# Swapping side chains in a minibinder against a putative DNA-binding protein

The target is a putative DNA-binding domain-containing protein from Alphaproteobacteria, or possibly one domain of it.

Target sequence: MLVSQPKFSEAVLNPELPTPSGLIDPNGRPAGKRFDVYRNNVVTSLIDAMQTAFPVVHKLVGTDFFNAMAGFYVRKFPPQNPMLMFYGTGFPAFLTTFEPVAHLAYLPDVARLELARRQSYHAADAQGFDPQTLVDLPEDALLQSRFDLVPAAQIIPSDHPIQSIWHHNMIDNAHPVKSRGEIVLIFRPEFDVDATLISHSIAHFLEHLQRGETLESAYDAAQQIDNEFDLSNAITLMLSTSIINKITT

The binder has 71 residues and three helices.

Starting binder: MSREFNGLSYEEMLEILDEFMENYEPSNPYSGGGYFSREHFVDFLNILLDYYDENDDEDPLEEYLDMLRRR

In silico complex, binder last:
Amino acid sequence: MLVSQPKFSEAVLNPELPTPSGLIDPNGRPAGKRFDVYRNNVVTSLIDAMQTAFPVVHKLVGTDFFNAMAGFYVRKFPPQNPMLMFYGTGFPAFLTTFEPVAHLAYLPDVARLELARRQSYHAADAQGFDPQTLVDLPEDALLQSRFDLVPAAQIIPSDHPIQSIWHHNMIDNAHPVKSRGEIVLIFRPEFDVDATLISHSIAHFLEHLQRGETLESAYDAAQQIDNEFDLSNAITLMLSTSIINKITT
Amino acid sequence: MSREFNGLSYEEMLEILDEFMENYEPSNPYSGGGYFSREHFVDFLNILLDYYDENDDEDPLEEYLDMLRRR
């Protein structure tokens, strides 16, 4: 039997592809009834969509494993909508239950990070926040104000170094990944999605703002995590990442 | 019990896997290129075979294909 190495995962682990050369049933017919060209093209398109949605997961597991795993996923959980912009939202949950990848404990959280980056890319544009709004508010009014964050802003906490893993695989970077938890702030100041690591206290602060709490209440919550939490530095971060949508007093 | 898939016996599938594994170079867990043993691939193969055996009568993908055809 002659099977090229690039064909193994496609031939054995993908039921929609042609039987490897030299395999014919006893009646001289091609094996299997699954050689539907239209179906195969759709499956290939869905696997390509998964590679586009999860490029670091793809790299981490390798193309052969990924295409077989994605092929399994798309047949089990096909899209419910012809628009594929958000296809694969169930993929991180699938990875938590898929035993062959259980030794890659970070993999579901890397997938969550990649979904969040895609959601940020497609998020509604913000209306353009004017930083002068902060300068014009008296301090007591500012502390009682509420900060609405832009739709593109996402916070992804993990016990794993998911941003470092993502960066290591997407950007030419020779630095080794340290095995530590990371909390990732995802943002889109202009056109491109970007990410930065944030402390637990800054994450806590931002989460309280997202719940609709006042600046003072979010500050107090963050101080309980870190008594050296600096409100000016947190506001500077929000301005530099362009995550403020509007302020309500 | 003979397990067959795509005209291949289970033993033939394992032979193909072993040919694939001859050139497979696992990386470290955080780098690209995969970090799997032969046993991980065998476990995956068995999961796929079990799923397709159990679900040959139902095809969630066909509903999606029908939706695309109506467009």

The target's site combines a hydrophobic helical face (F65, A68, M69, F72), a loop running from F98 to L104, and a patch around Y106, I165, H168 and N169. All structures and binding effects described here come from computation rather than measurement. Each round makes swaps in the working design, the best one so far.

## Round 1: N6R, F36Y and H40Q

Binder loop residue N6 hydrogen-bonds to the backbone of target A11. Binder F36, also in a loop, lies among target V61, F65, V101, H103 and L104, while H40 in helix 2 touches target H103. What do N6R, F36Y and H40Q do together?

They are predicted to be strongly deleterious and are dropped. The binder shifts, R6 only grazes target R34, and Y36 loses V101 and L104, although Q40 hydrogen-bonds to H103. The added hydroxyl may suit that largely nonpolar pocket poorly, but no swap can be singled out.

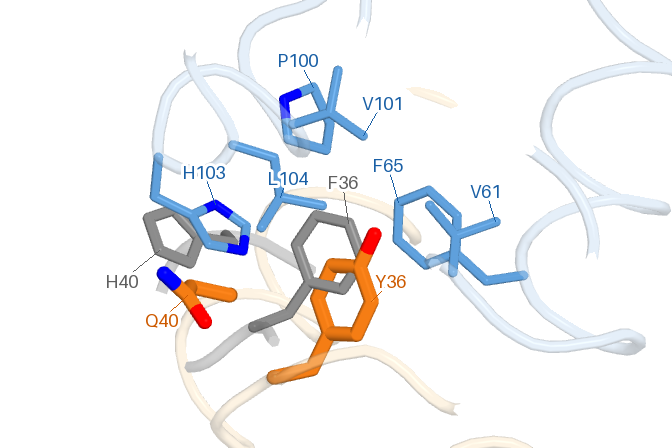
F36Y and H40Q beside target V61, F65 and H103, with old side chains gray, new ones orange and target residues blue. Each close-up shows one of several predicted models, with close polar atoms joined by dashes; some don't hold up in repeat predictions, and the text doesn't count them.

## Round 2: N6T and F41I

Binder N6 bonds to target A11, and F41 in helix 2 rests against target F65. How do the branched side chains of N6T and F41I fare?

The pair is predicted to be deleterious, so the starting design stays. T6 has no lasting partner, while I41 still meets F65. Binder S31 and G32 lose their hydrogen bonds to target H168 and N169, which may contribute to the cost.

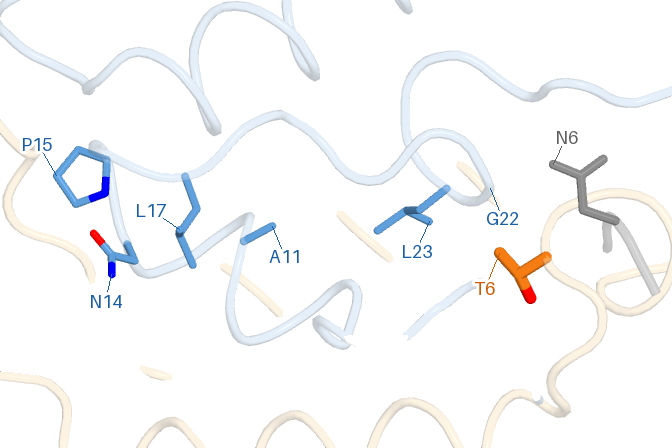
N6T near target A11, N14 and P15.

## Round 3: N28D, D43S and I47E

Binder loop residue N28 makes no stable target contact. In helix 2, D43 skims target P100, and I47 touches target F72, F98 and P100. What comes of rearranging charge with N28D, D43S and I47E?

This combination is predicted to be beneficial and becomes the working design. D28 remains free, S43 settles against P100, and E47 keeps only F98. Binder I16 also reaches target A11. A small, uncharged serine may sit beside proline more comfortably than aspartate, though the swaps share the credit.

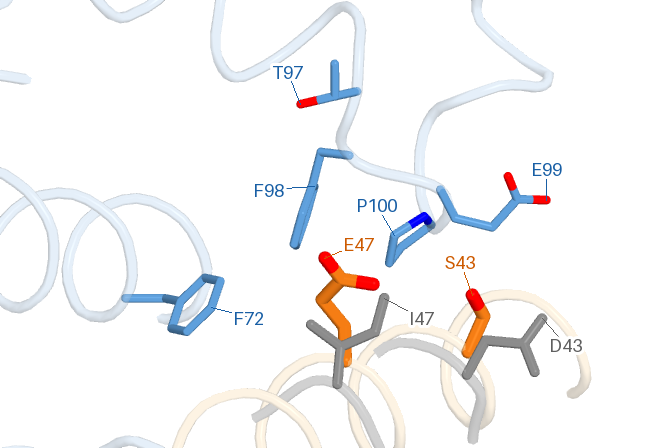
I47E and D43S beside target F72, F98 and P100.

## Round 4: E4T and N55Y

Neither E4, in the binder's opening loop, nor N55, in helix 2, holds on to the target. Do E4T and N55Y matter?

Together they are predicted to be beneficial, and both are carried forward. T4 stays unengaged, but Y55 lies against target P20 and L23. Binder F5 trades target V12 for P18, and binder L8 finds target P6. The tyrosine ring plausibly buries extra nonpolar surface, although its effect is not isolated.

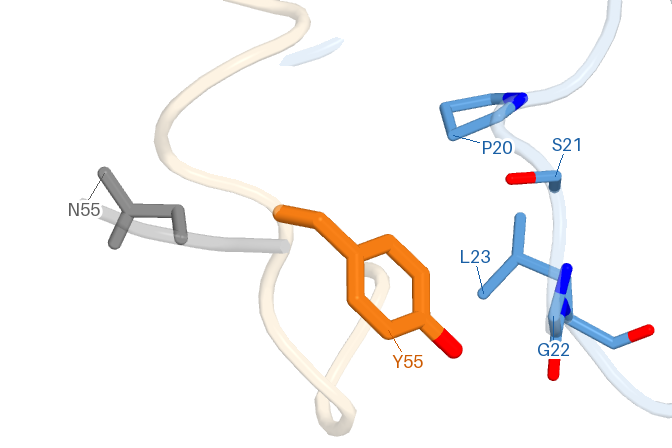
N55Y beside target P20 and L23.

## Round 5: Y30R and L61E

Binder loop residue Y30 nestles among target Y106, P161, I165 and V177, its backbone bonded to N169. L61 in binder helix 3 touches target R39 and R75. What happens when Y30R and L61E introduce charges?

The result is predicted to be strongly deleterious, and neither is kept. E61 forms a salt bridge with R39, but the binder moves and R30 is left with just a backbone hydrogen bond to target H168. Losing the ring's fit probably outweighs the new charge pair.

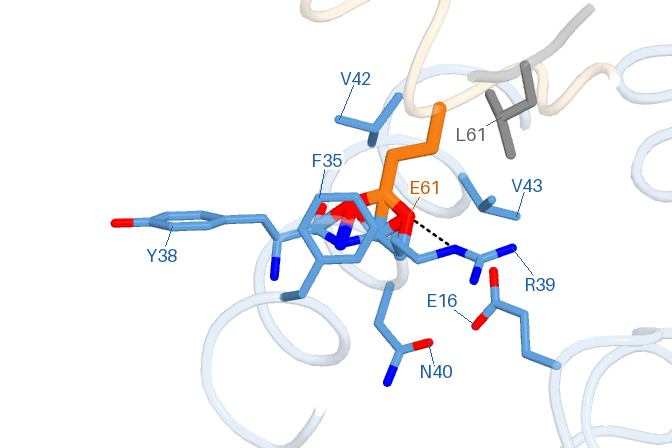
L61E near target Y38, R39 and V42.

## Round 6: F44L and Y52V

In binder helix 2, F44 spans target V12, L13, F65, A68, F72, F98 and P100. Binder Y52 touches target P18 and P20 and hydrogen-bonds to the P18 backbone. What is the effect of trimming both with F44L and Y52V?

Trimming is predicted to be deleterious, so both rings stay. L44 gains target M69 but gives up V12, L13 and F72, and V52 loses its hold altogether. Shorter reach is a likely cause.

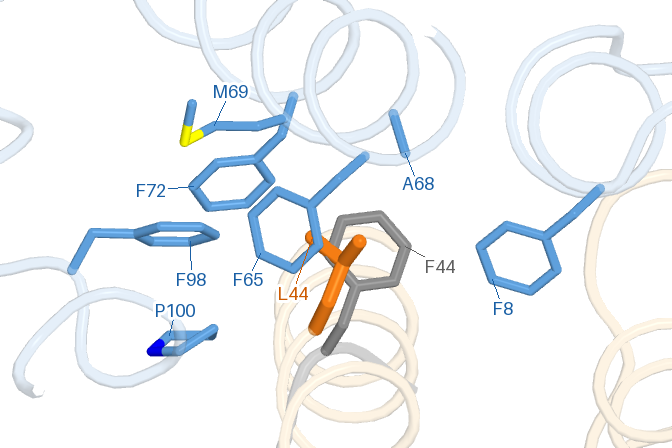
F44L among target F65, M69, F72 and F98.

## Round 7: S31F and L68A

Binder loop residue S31 hydrogen-bonds to target H168, and L68 in helix 3 leans on target V42. How does the design respond to S31F and L68A?

These swaps are predicted to be highly deleterious and are discarded. F31 touches H168 without the hydrogen bond, while A68 leaves V42 and merely brushes target Y38. Either the missing polar bond or the lost hydrophobic contact could be responsible.

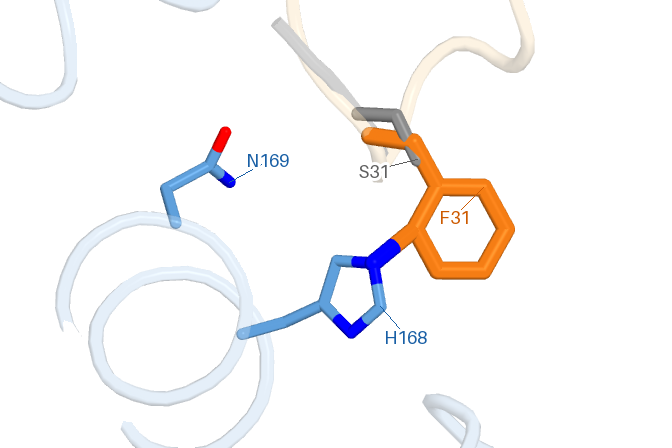
S31F beside target H168 and N169.

## Round 8: H40Q

In the working design, binder H40 both rests against target H103 and hydrogen-bonds to it. What does H40Q do alone?

By itself it is predicted to be strongly deleterious, so histidine remains. Q40 touches H103 but forms no hydrogen bond. Glutamine does make that bond in round 1, where the design also fares badly, so the shape of the histidine ring may matter as well.

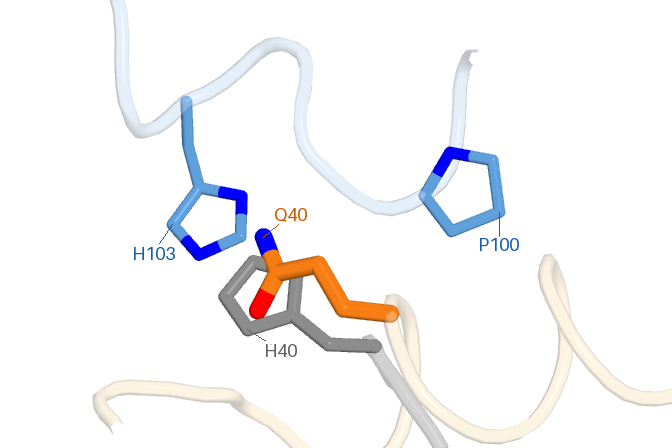
H40Q beside target P100 and H103.

## Round 9: E15Y and F44M

E15 in binder helix 1 hardly reaches target Q5, whereas binder F44 sits on the hydrophobic face. Where do E15Y and F44M lead?

They lead to a change predicted to be strongly deleterious, and are set aside. The binder shifts and Y15 finds no stable partner. M44, like leucine earlier, gains target M69 but loses V12, L13 and F72. This suggests a preference for a broad, rigid ring, though neither replacement is tested alone.

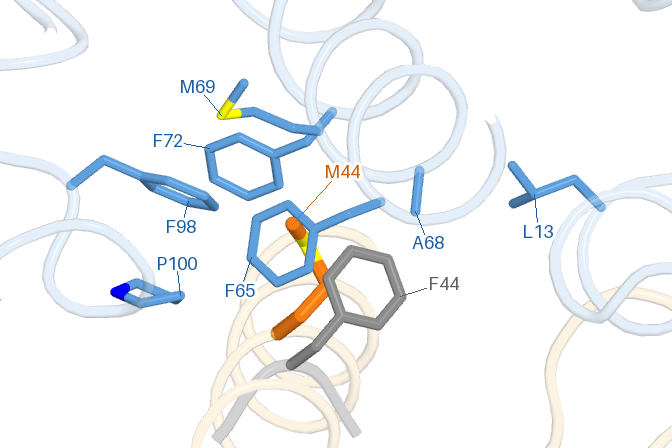
F44M among target F65, M69, F72 and F98.

## Round 10: S43D, Y55N and M67F

Binder S43 touches target P100, and binder Y55 covers target P20 and L23. M67 in helix 3 lies along target Q80, N81 and P82. What if S43D and Y55N restore the starting residues alongside M67F?

The set is predicted to be severely deleterious and is not adopted. D43 scarcely reaches P100, N55 disengages, and F67 retains only P82. This fits a useful role for S43 or Y55, but M67F may carry its own cost.

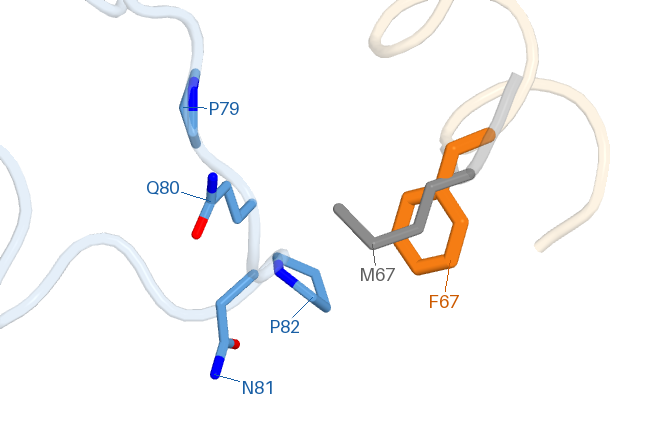
M67F near target Q80, N81 and P82.

## Round 11: L17V and Y30F

L17 in binder helix 1 meets target F8, and binder Y30 occupies the patch around target Y106 and P161. How much do the conservative swaps L17V and Y30F change?

A great deal: they are predicted to be strongly deleterious and are dropped. V17 still meets F8, and F30 keeps its neighbors except P161. Binder F5, N6 and L8 also lose contacts. The tyrosine hydroxyl or leucine's length may help seat the binder, but the local changes hardly explain so large an effect.

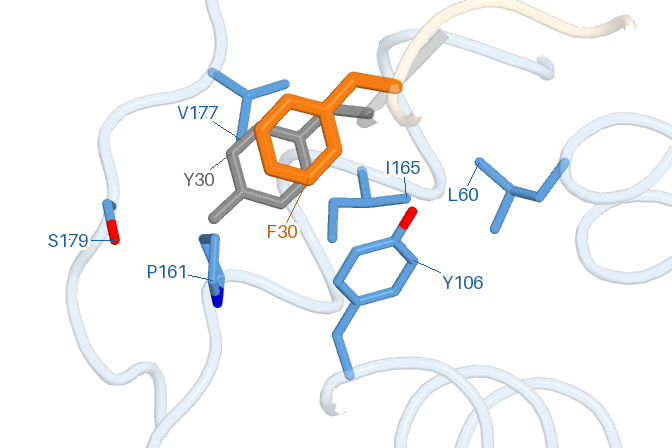
Y30F among target Y106, P161, I165 and V177.

## Round 12: L17F and L61W

Binder L17 sits against target F8, and binder L61 against target R39 and R75. What follows from enlarging them with L17F and L61W?

Enlargement is predicted to be strongly deleterious, and both leucines stay. The binder can no longer be placed reliably on the target, so new contacts cannot be assigned. Crowding is one possible cause.

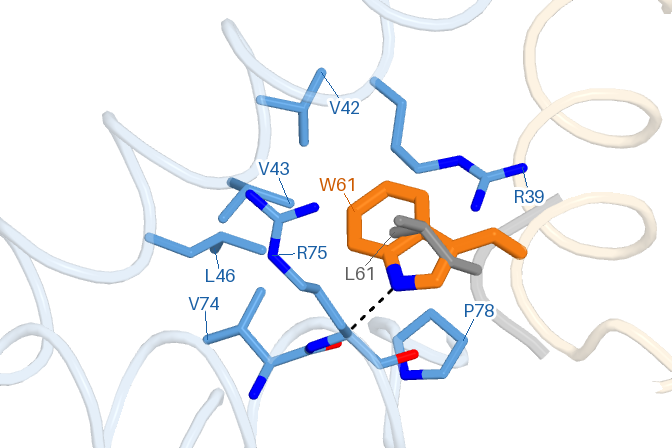
L61W with target R39, V42 and R75.

## Round 13: P60A

P60, early in binder helix 3, touches target K76 and P78. What does removing its ring with P60A do?

This swap is predicted to be beneficial and joins the working design. The binder repositions, with A60 against target F72. Binder F44 gains target M69, binder Y51 gains target K76, and binder E63 forms a salt bridge with target R75, while binder F5, N6 and L8 lose contacts. Without proline's constraint, the helices may settle better around F72.

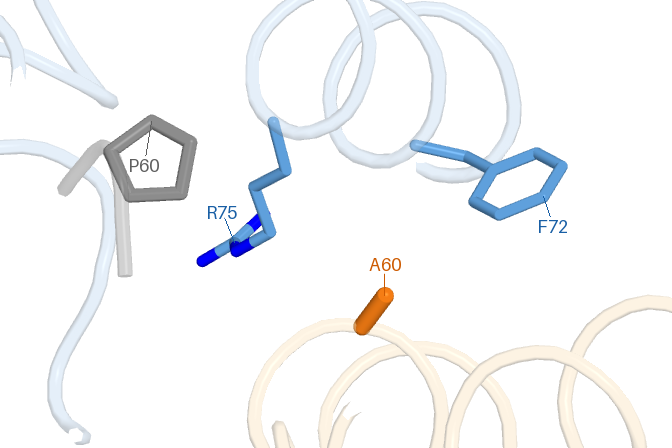
P60A near target F72 and R75, with the old binder laid onto the new pose.

## Round 14: A60S

Binder A60 now lies against target F72. Does adding a hydroxyl through A60S make a difference?

The addition is predicted to be neutral, and alanine is retained. S60 keeps the F72 contact, while binder E47 trades target P100 for F72. Small size may count for more here than polarity.

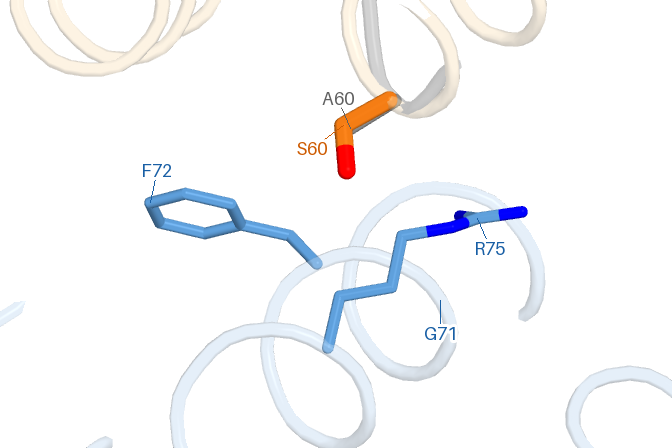
A60S beside target G71, F72 and R75.

## Round 15: D57W

Binder D57, in the loop between helices 2 and 3, touches target P15. What does the large ring of D57W bring?

Its effect is predicted to be neutral, so aspartate stays. W57 spreads over target F72, R75 and K76, and binder Y51 gains a hydrogen bond to K76. The contacts do not explain why this added coverage brings no advantage.

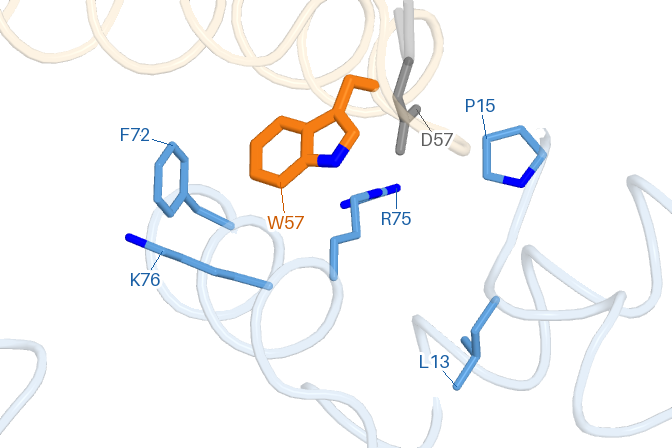
D57W near target P15, F72, R75 and K76.

## The resulting design

The best design overall comes from round 13 and carries E4T, N28D, D43S, I47E, N55Y and P60A. It is predicted to be far better than the start, with a confidently modelled interface.

Final binder: MSRTFNGLSYEEMLEILDEFMENYEPSDPYSGGGYFSREHFVSFLNELLDYYDEYDDEDALEEYLDMLRRR

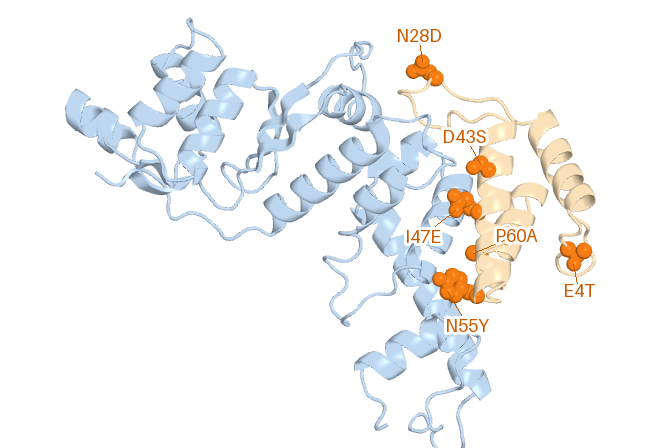
The whole final complex, with the target pale blue, the binder pale orange and side chains that differ from the start as orange spheres.

## What this target wants from a binder

The predictions favor an interface carried by the binder's loop from P29 to Y35, the adjoining F36, and helix 2. The loop offers backbone hydrogen bonds to target K59, L60, H103, Y106 and N169. Its favored side chains are tyrosine at 30 for the patch around target I165, serine at 31 to bond with target H168, and phenylalanine at 36 beside target V61 and L104.

In helix 2, they favor histidine at 40 against target H103 and aromatic rings at 41 and 44 near target F65, with binder L48 and Y51 covering target F72. Serine at 43 and glutamate at 47, introduced together, sit by target P100. In helix 3, a small alanine or serine suits position 60, and E63 pairs with target R75. Helix 1 and Y55 lie outside the final interface.

The predictions argue against glutamine at 40 and proline at 60. Less directly, because those swaps come in combinations, they also discourage altering the interface's central aromatic rings, replacing S31 with a bulky residue, or enlarging L17 and L61 together. Extra contact alone, as with tryptophan at 57, need not improve predicted binding.